A binder for this site on a DUF1330 domain-containing protein from Pseudomonadota must suit a largely helical surface of mixed chemistry. The target's hydrophobic Y20, F21, I24 and A25 lie among acidic E18, E22 and E28 and basic K17 and R26, so covering the nonpolar groups also means accommodating their charged neighbours.

Target sequence: MILKLTQDLSRGFVPWKEMYFENIARLEAIGGKLIFAGSEANDDNKMMVIMEFDSKEALQAFGGDEELKAKRAAAGALLETTVITPMSDESFY

Starting nanobody sequence: QVQLQESGGGLVQAGGSLRLSCAVSGSISSIHVLGWYRQAPGKQREFVASITSSGTLDYRDSVKGRFTISRDNAKNTVYLQMNSLKPEDTAVYYCNAIEIKKRSRLNYKVYWGQGTQVTVSS

Folding the sequences together gives this model.
Amino acid sequence: MILKLTQDLSRGFVPWKEMYFENIARLEAIGGKLIFAGSEANDDNKMMVIMEFDSKEALQAFGGDEELKAKRAAAGALLETTVITPMSDESFY
Amino acid sequence: QVQLQESGGGLVQAGGSLRLSCAVSGSISSIHVLGWYRQAPGKQREFVASITSSGTLDYRDSVKGRFTISRDNAKNTVYLQMNSLKPEDTAVYYCNAIEIKKRSRLNYKVYWGQGTQVTVSS
Repeated sequence: MILKLTQDLSRGFVPWKEMYFENIARLEAIGGKLIFAGSEANDDNKMMVIMEFDSKEALQAFGGDEELKAKRAAAGALLETTVITPMSDESFY
Repeated sequence: QVQLQESGGGLVQAGGSLRLSCAVSGSISSIHVLGWYRQAPGKQREFVASITSSGTLDYRDSVKGRFTISRDNAKNTVYLQMNSLKPEDTAVYYCNAIEIKKRSRLNYKVYWGQGTQVTVSS
């Protein structure tokens, strides 16, 4: 399952990027994988990721991981702005 | 190439202690994050603790204050000291390493050990 996640940041992209690299194995352990992450060239507080999850259960585990949410928030993610959009089965990368 | 081998698991009574070791073959200096994960039967593998190459520590909330991660670069070994063990800590414990080759691309490798069983009896 491929999804797009967009959200606003309060501390720019670099703190979020460092949080990601510290937690790669944690994401993989719940069946998630990052495909792409970046911020807008003209607004470092607007970011997007493309992620892949092994199953709906893996996506639900990601969405329900309160400790990971706290780490994302500490890295500057404004969680109230997070929008998750499923991508079509015809997606490729 | 990096290989990880865990040891130190076993059976222990609740309230007891264990120290897990993870021998790292290859250069530990290329590893950005070392960590411990655990998996109980029928459950997802879950994060326990990590230490970064800069020394930043992180712990799962339920083990904070009871477990301590550390490393010895001279011995190429990472440790998990587990104190005040509870039956809910029963799981296979896995050592984990992340080698980041290039931060501007998703160019990294994730390594897992084979696991060591920890069983905490009441």

Residues are numbered sequentially along each chain, without an antibody numbering scheme. All structures are modelled, and every verdict on binding is a prediction drawn from a computed score for the interface. Each mutant is made from, and compared with, the best design so far. Substitutions are always in the binder, whose three variable loops are CDR1, CDR2 and CDR3.

## Mutant 1: S104N and L106G

In CDR3, S104 has no lasting target contact, while L106 rests against the target's Y20, L34 and I35. The pair leaves predicted binding about the same and is not kept. Neither new residue engages the target, which suggests that the leucine's packing is dispensable.

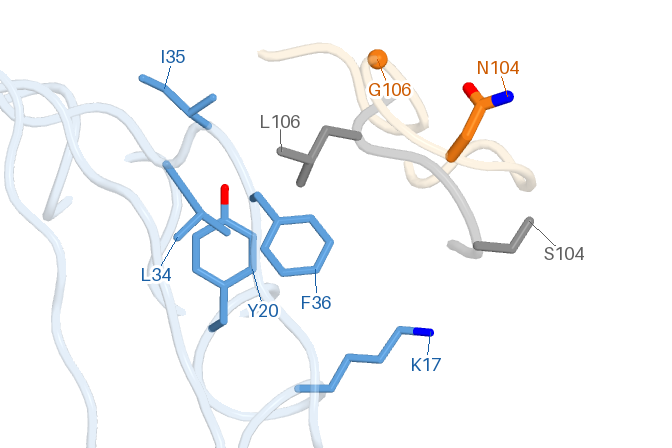
L106G and S104N with target K17, Y20, L34, I35 and F36; close-ups show old side chains in gray, new ones in orange and target residues in blue. Dashes in these pictures mark polar contacts in a single prediction; only those that persist from model to model count as bonds in the text.

## Mutant 2: L106V, Y108W and V110K

All three lie in CDR3. L106 meets target Y20, L34 and I35; Y108 lies against target I24 and hydrogen-bonds to E28, which V110 also touches. The mutant is far inferior by the score, with no reliable binding mode. Tryptophan's bulk or lysine's charge may fit poorly, but the effects cannot be separated.

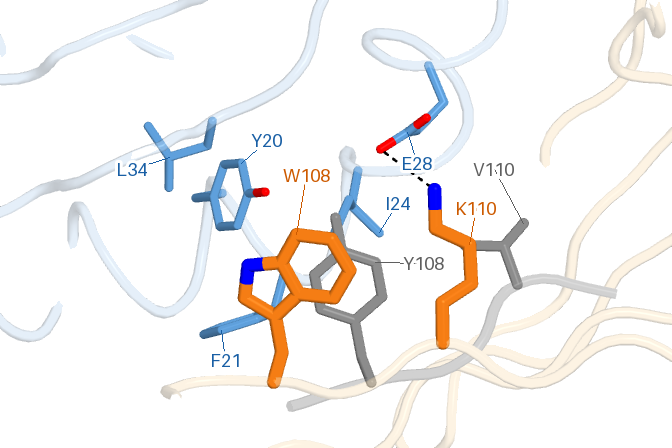
Y108W and V110K with target Y20, F21, I24, E28 and L34.

## Mutant 3: V33R, R103Y and V110R

V33 in CDR1 grazes target F21 and E22. In CDR3, R103 forms a salt bridge with target E18, a backbone hydrogen bond with K17 and a packing contact with F21, while V110 touches E28. Together the substitutions are predicted to impair binding severely, and the binder cannot be placed with confidence. Crowding by the new arginines and loss of the charge at 103 are both plausible causes.

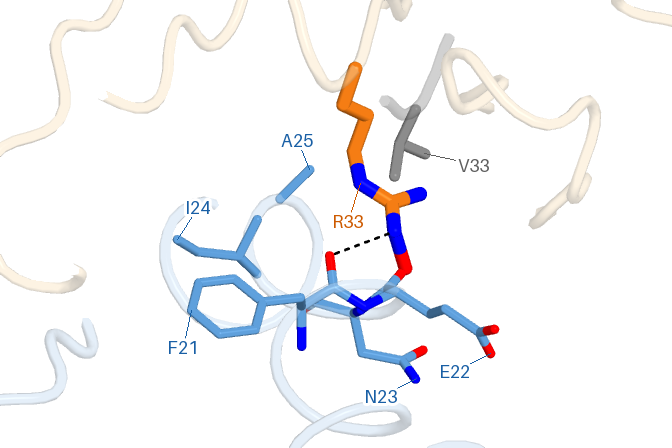
V33R with target F21, E22, N23, I24 and A25.

## Mutant 4: V33D and I100V

V33 brushes target F21 and E22, and I100 in CDR3 leans on F21. This mutant scores far lower and yields no dependable model of the complex. Aspartate could repel target E22, and the shorter valine could cover F21 less well.

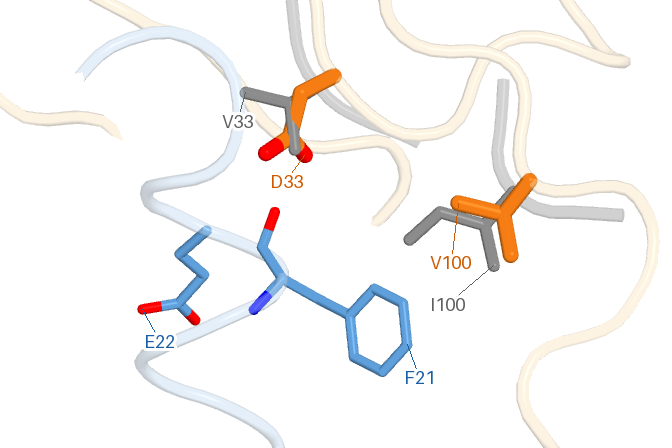
I100V and V33D with target F21 and E22.

## Mutant 5: H32Y and I98N

H32 in CDR1 makes no consistent contact, whereas I98 in CDR3 packs against target I24 and A25. The pair is predicted to improve binding, and this becomes the best design so far.

Y32 now lies against target F21 and E22 and hydrogen-bonds to E18, while N98 retains only I24. Elsewhere, binder V33 gains packing with E22, Y108 gains packing with E28 and D58 forms a salt bridge with R26, although W112 leaves A25. The wider coverage probably helps, but neither substitution alone can be credited.

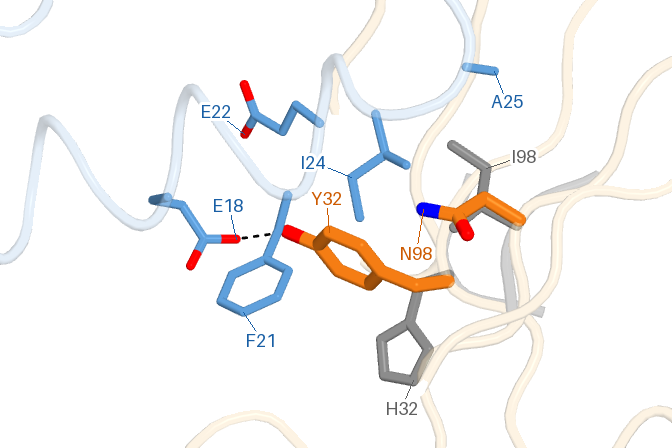
I98N and H32Y with target E18, F21, E22, I24 and A25.

## Mutant 6: S53N, T56S and K109D

S53 in CDR2 and K109 in CDR3 make no regular contact, and T56 in CDR2 just reaches target E22. The score is essentially unchanged, so none is adopted. The replacements all stay clear of the target, which may explain why even a charge reversal is tolerated.

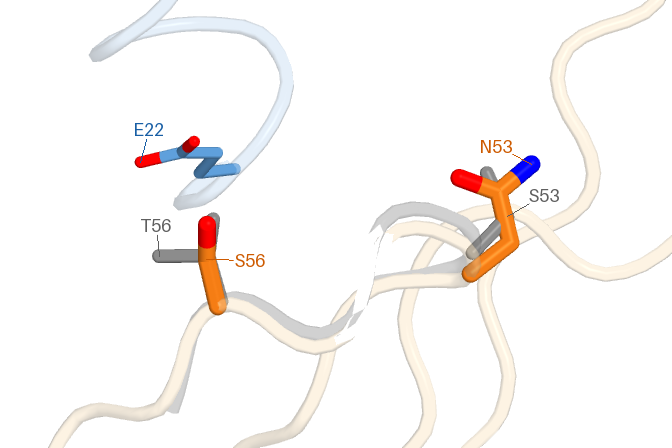
T56S and S53N with target E22.

## Mutant 7: Y59L and L106Y

Y59 in CDR2 lightly touches target E67, and L106 at this stage packs against target Y20 and F21. Predicted binding is greatly impaired. Neither replacement holds a contact. Binder R45, V110 and W112 gain packing, but the D58–R26 and R103–E18 salt bridges and the Y108–E28 hydrogen bond disappear. Either substitution may have shifted the binder away from these polar partners.

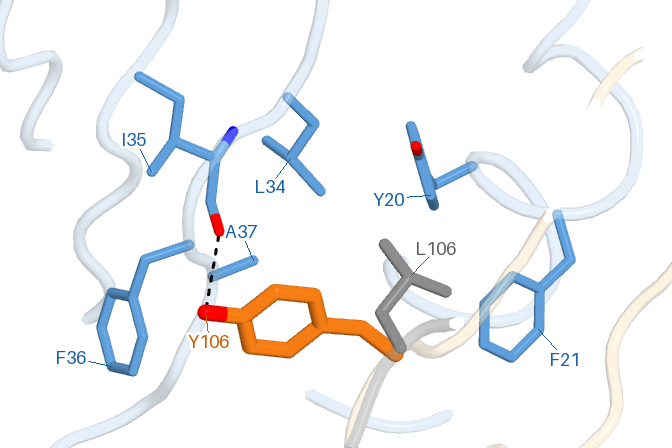
L106Y with target Y20, F21, L34, I35, F36 and A37.

## Mutant 8: Y108S

Y108 packs against target I24 and E28 and hydrogen-bonds to the latter. With serine here, the design is far inferior by the score, and its position on the target is uncertain. Serine keeps a hydroxyl but presumably lacks the reach and surface of the ring.

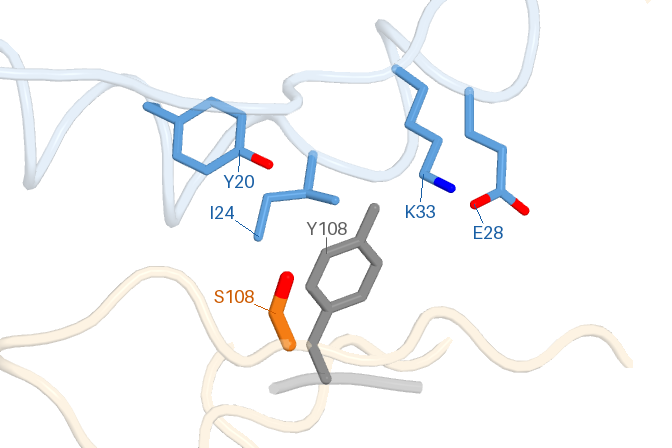
Y108S with target Y20, I24, E28 and K33.

## Mutant 9: Y32F and I100F

Y32 hydrogen-bonds to target E18 and contacts F21 and E22, while I100 also rests on F21. The two phenylalanines are predicted to impair binding sharply, leaving no trustworthy complex. One removes a hydroxyl and the other may crowd F21, but their separate effects are unknown.

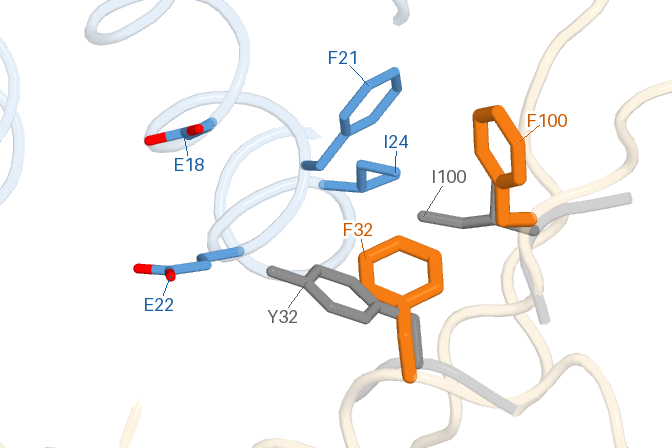
Y32F and I100F with target E18, F21, E22 and I24.

## Mutant 10: Y108A

Alanine replaces the tyrosine that spans target I24 and E28. The score falls steeply. A108 scarcely reaches I24, and binder L106 loses target F21. Binder V110 and W112 pick up contacts with E28, but these apparently cannot make up for the missing side chain.

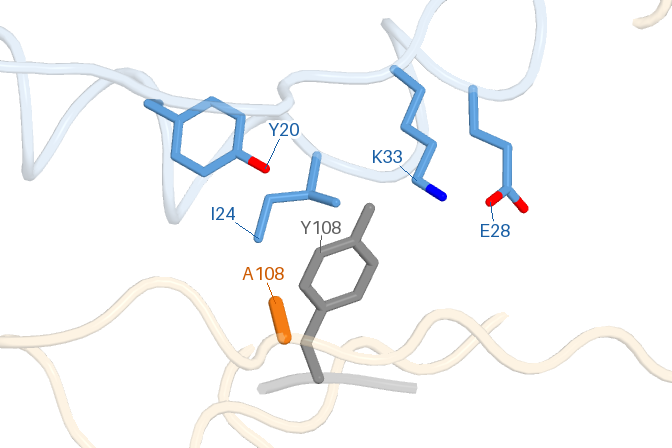
Y108A with target Y20, I24, E28 and K33.

## Mutant 11: V110L

V110 currently packs against target A25. Leucine is predicted to improve binding and is carried forward. It reaches across target I24, A25 and E28, and binder N98 gains a hydrogen bond to the backbone of target F21. The longer nonpolar side chain probably fills space that valine leaves open.

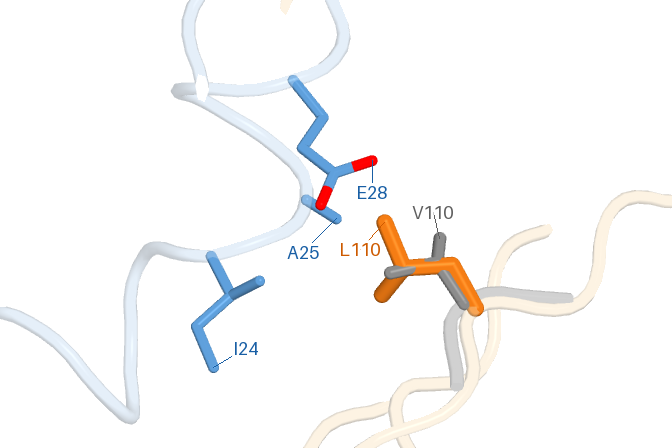
V110L with target I24, A25 and E28.

## Mutant 12: T52L and S104N

T52 in CDR2 sits against target E22, while S104 has no stable partner. Predicted binding stays level, and the best design so far stands. L52 keeps the E22 contact and N104 hydrogen-bonds to target K17; binder R45 gains A29 as N98 loses I24. A hydrogen bond to an exposed lysine may add little because water serves equally well.

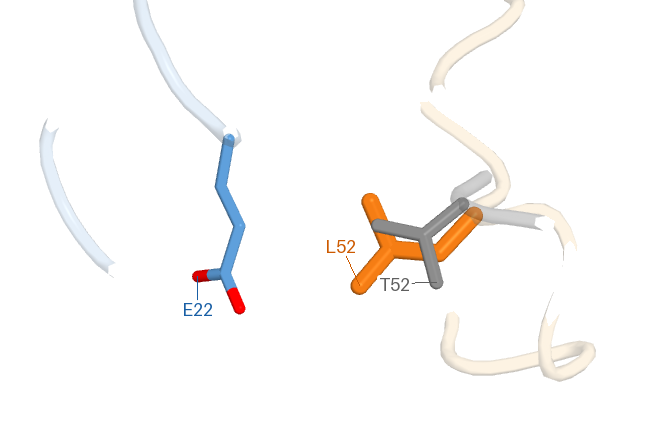
T52L with target E22.

## Mutant 13: S53N, K102N and L106G

Neither S53 nor CDR3's K102 holds a target contact, while L106 packs against target Y20 and F21. The mutant is superior by the score, and all three substitutions are retained. Both asparagines remain unengaged, G106 only skims F21, and binder N98 loses I24. The contacts do not explain the gain, though altered loop conformation might.

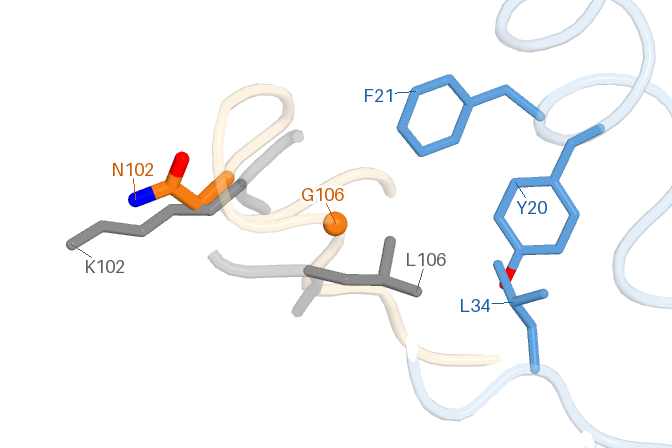
L106G and K102N with target Y20, F21 and L34.

## Mutant 14: Y108L

Y108 still packs against target I24 and both touches and hydrogen-bonds to E28. Leucine is predicted to impair binding greatly. It contacts target Y20, F21 and I24 but abandons E28, and binder V33 loses E22. Hydrophobic packing alone seems an inadequate replacement for tyrosine's reach to the glutamate.

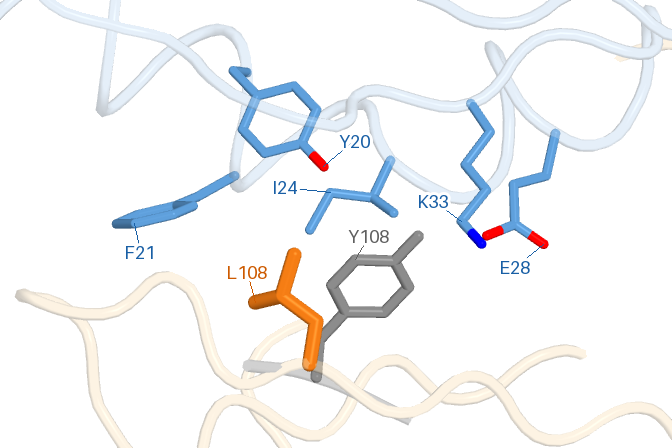
Y108L with target Y20, F21, I24, E28 and K33.

## Mutant 15: N98F

N98 hydrogen-bonds to the backbone of target F21. By the score, phenylalanine is far inferior. Its ring packs against target F21 and I24 but cannot form that bond. Binder Y108 also loses its hold on E28, and V33 loses E22, suggesting that the added bulk displaces neighbouring contacts.

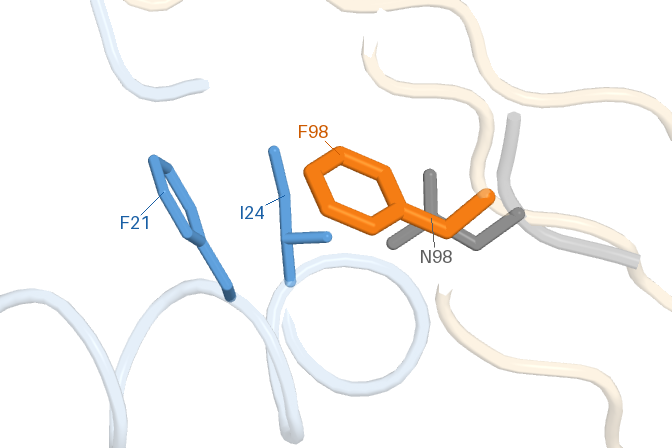
N98F with target F21 and I24.

## Mutant 16: Y32L

Y32 covers target F21 and E22 and hydrogen-bonds to E18. The predicted effect of leucine is negligible, and tyrosine stays. L32 preserves the packing without the hydrogen bond, so coverage appears to matter more than the hydroxyl. In hindsight, this points towards I100F as the problem in mutant 9, without proving it.

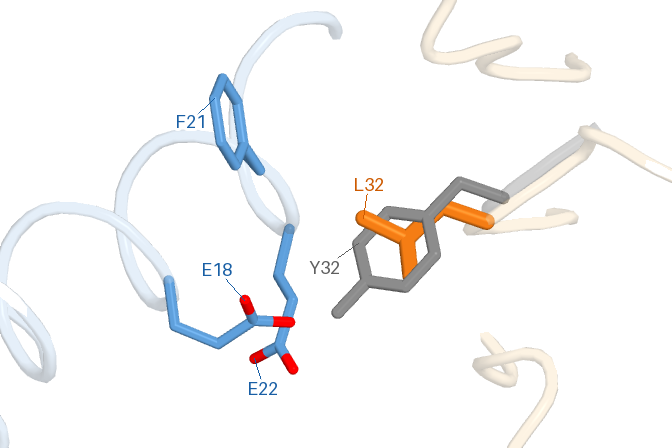
Y32L with target E18, F21 and E22.

## Mutant 17: R103A and Y108F

R103 pairs with target E18 and touches F21, while Y108 spans I24 and E28. The mutant is inferior by the score, though less drastically than the other position 108 variants. Both replacements keep their packing partners, but the E18 salt bridge and E28 hydrogen bond are gone, as is binder Y32's bond to E18. These polar losses probably account for the decline, in unknown proportions.

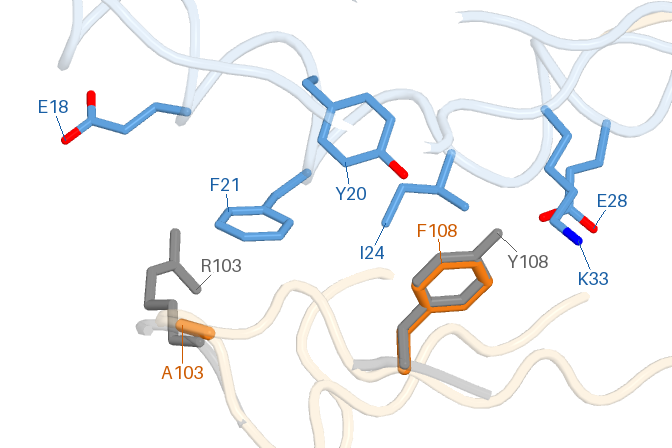
Y108F and R103A with target E18, Y20, F21, I24, E28 and K33.

## The resulting design

Mutant 13 is the best overall, carrying H32Y, S53N, I98N, K102N, L106G and V110L. It is far superior to the start by the score, and its interface is modelled with confidence.

Final nanobody sequence: QVQLQESGGGLVQAGGSLRLSCAVSGSISSIYVLGWYRQAPGKQREFVASITNSGTLDYRDSVKGRFTISRDNAKNTVYLQMNSLKPEDTAVYYCNANEIKNRSRGNYKLYWGQGTQVTVSS

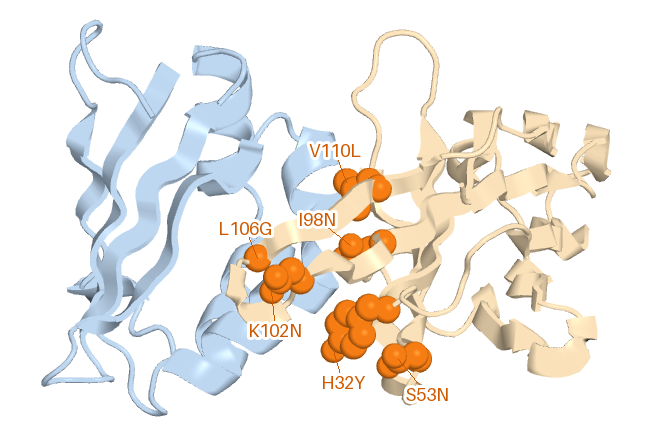
The final complex, with the target in pale blue, the binder in pale orange and side chains that differ from the start as orange spheres.

## What the target wants

The predictions favor close nonpolar coverage of target F21, I24 and A25, bordered by polar contacts. The clearest preference is for tyrosine at binder 108, which both covers I24 and hydrogen-bonds to E28. Leucine suits 110, and either tyrosine or leucine at 32 covers F21 and E22. Compact N98 bonds to the F21 backbone, while I100 and R103 pack against that residue and R103 pairs with E18; the latter two are changed only in combinations.

The binder's framework supplies further contacts, untested by substitution: Y37, Q44, R45 and F47 cover target A25, R26, A29 and I30, and D61 meets E67 despite their like charges. In CDR2, D58 pairs with target R26 and K71. Position 106 needs no side chain.

The predictions argue against small or purely aliphatic residues at 108 and a bulky ring at 98. With less certainty, because these substitutions come in groups, they also disfavor charges at 33 or 110, resizing I100 and tyrosine at 106. Added packing is unlikely to help if it costs the polar contacts around it.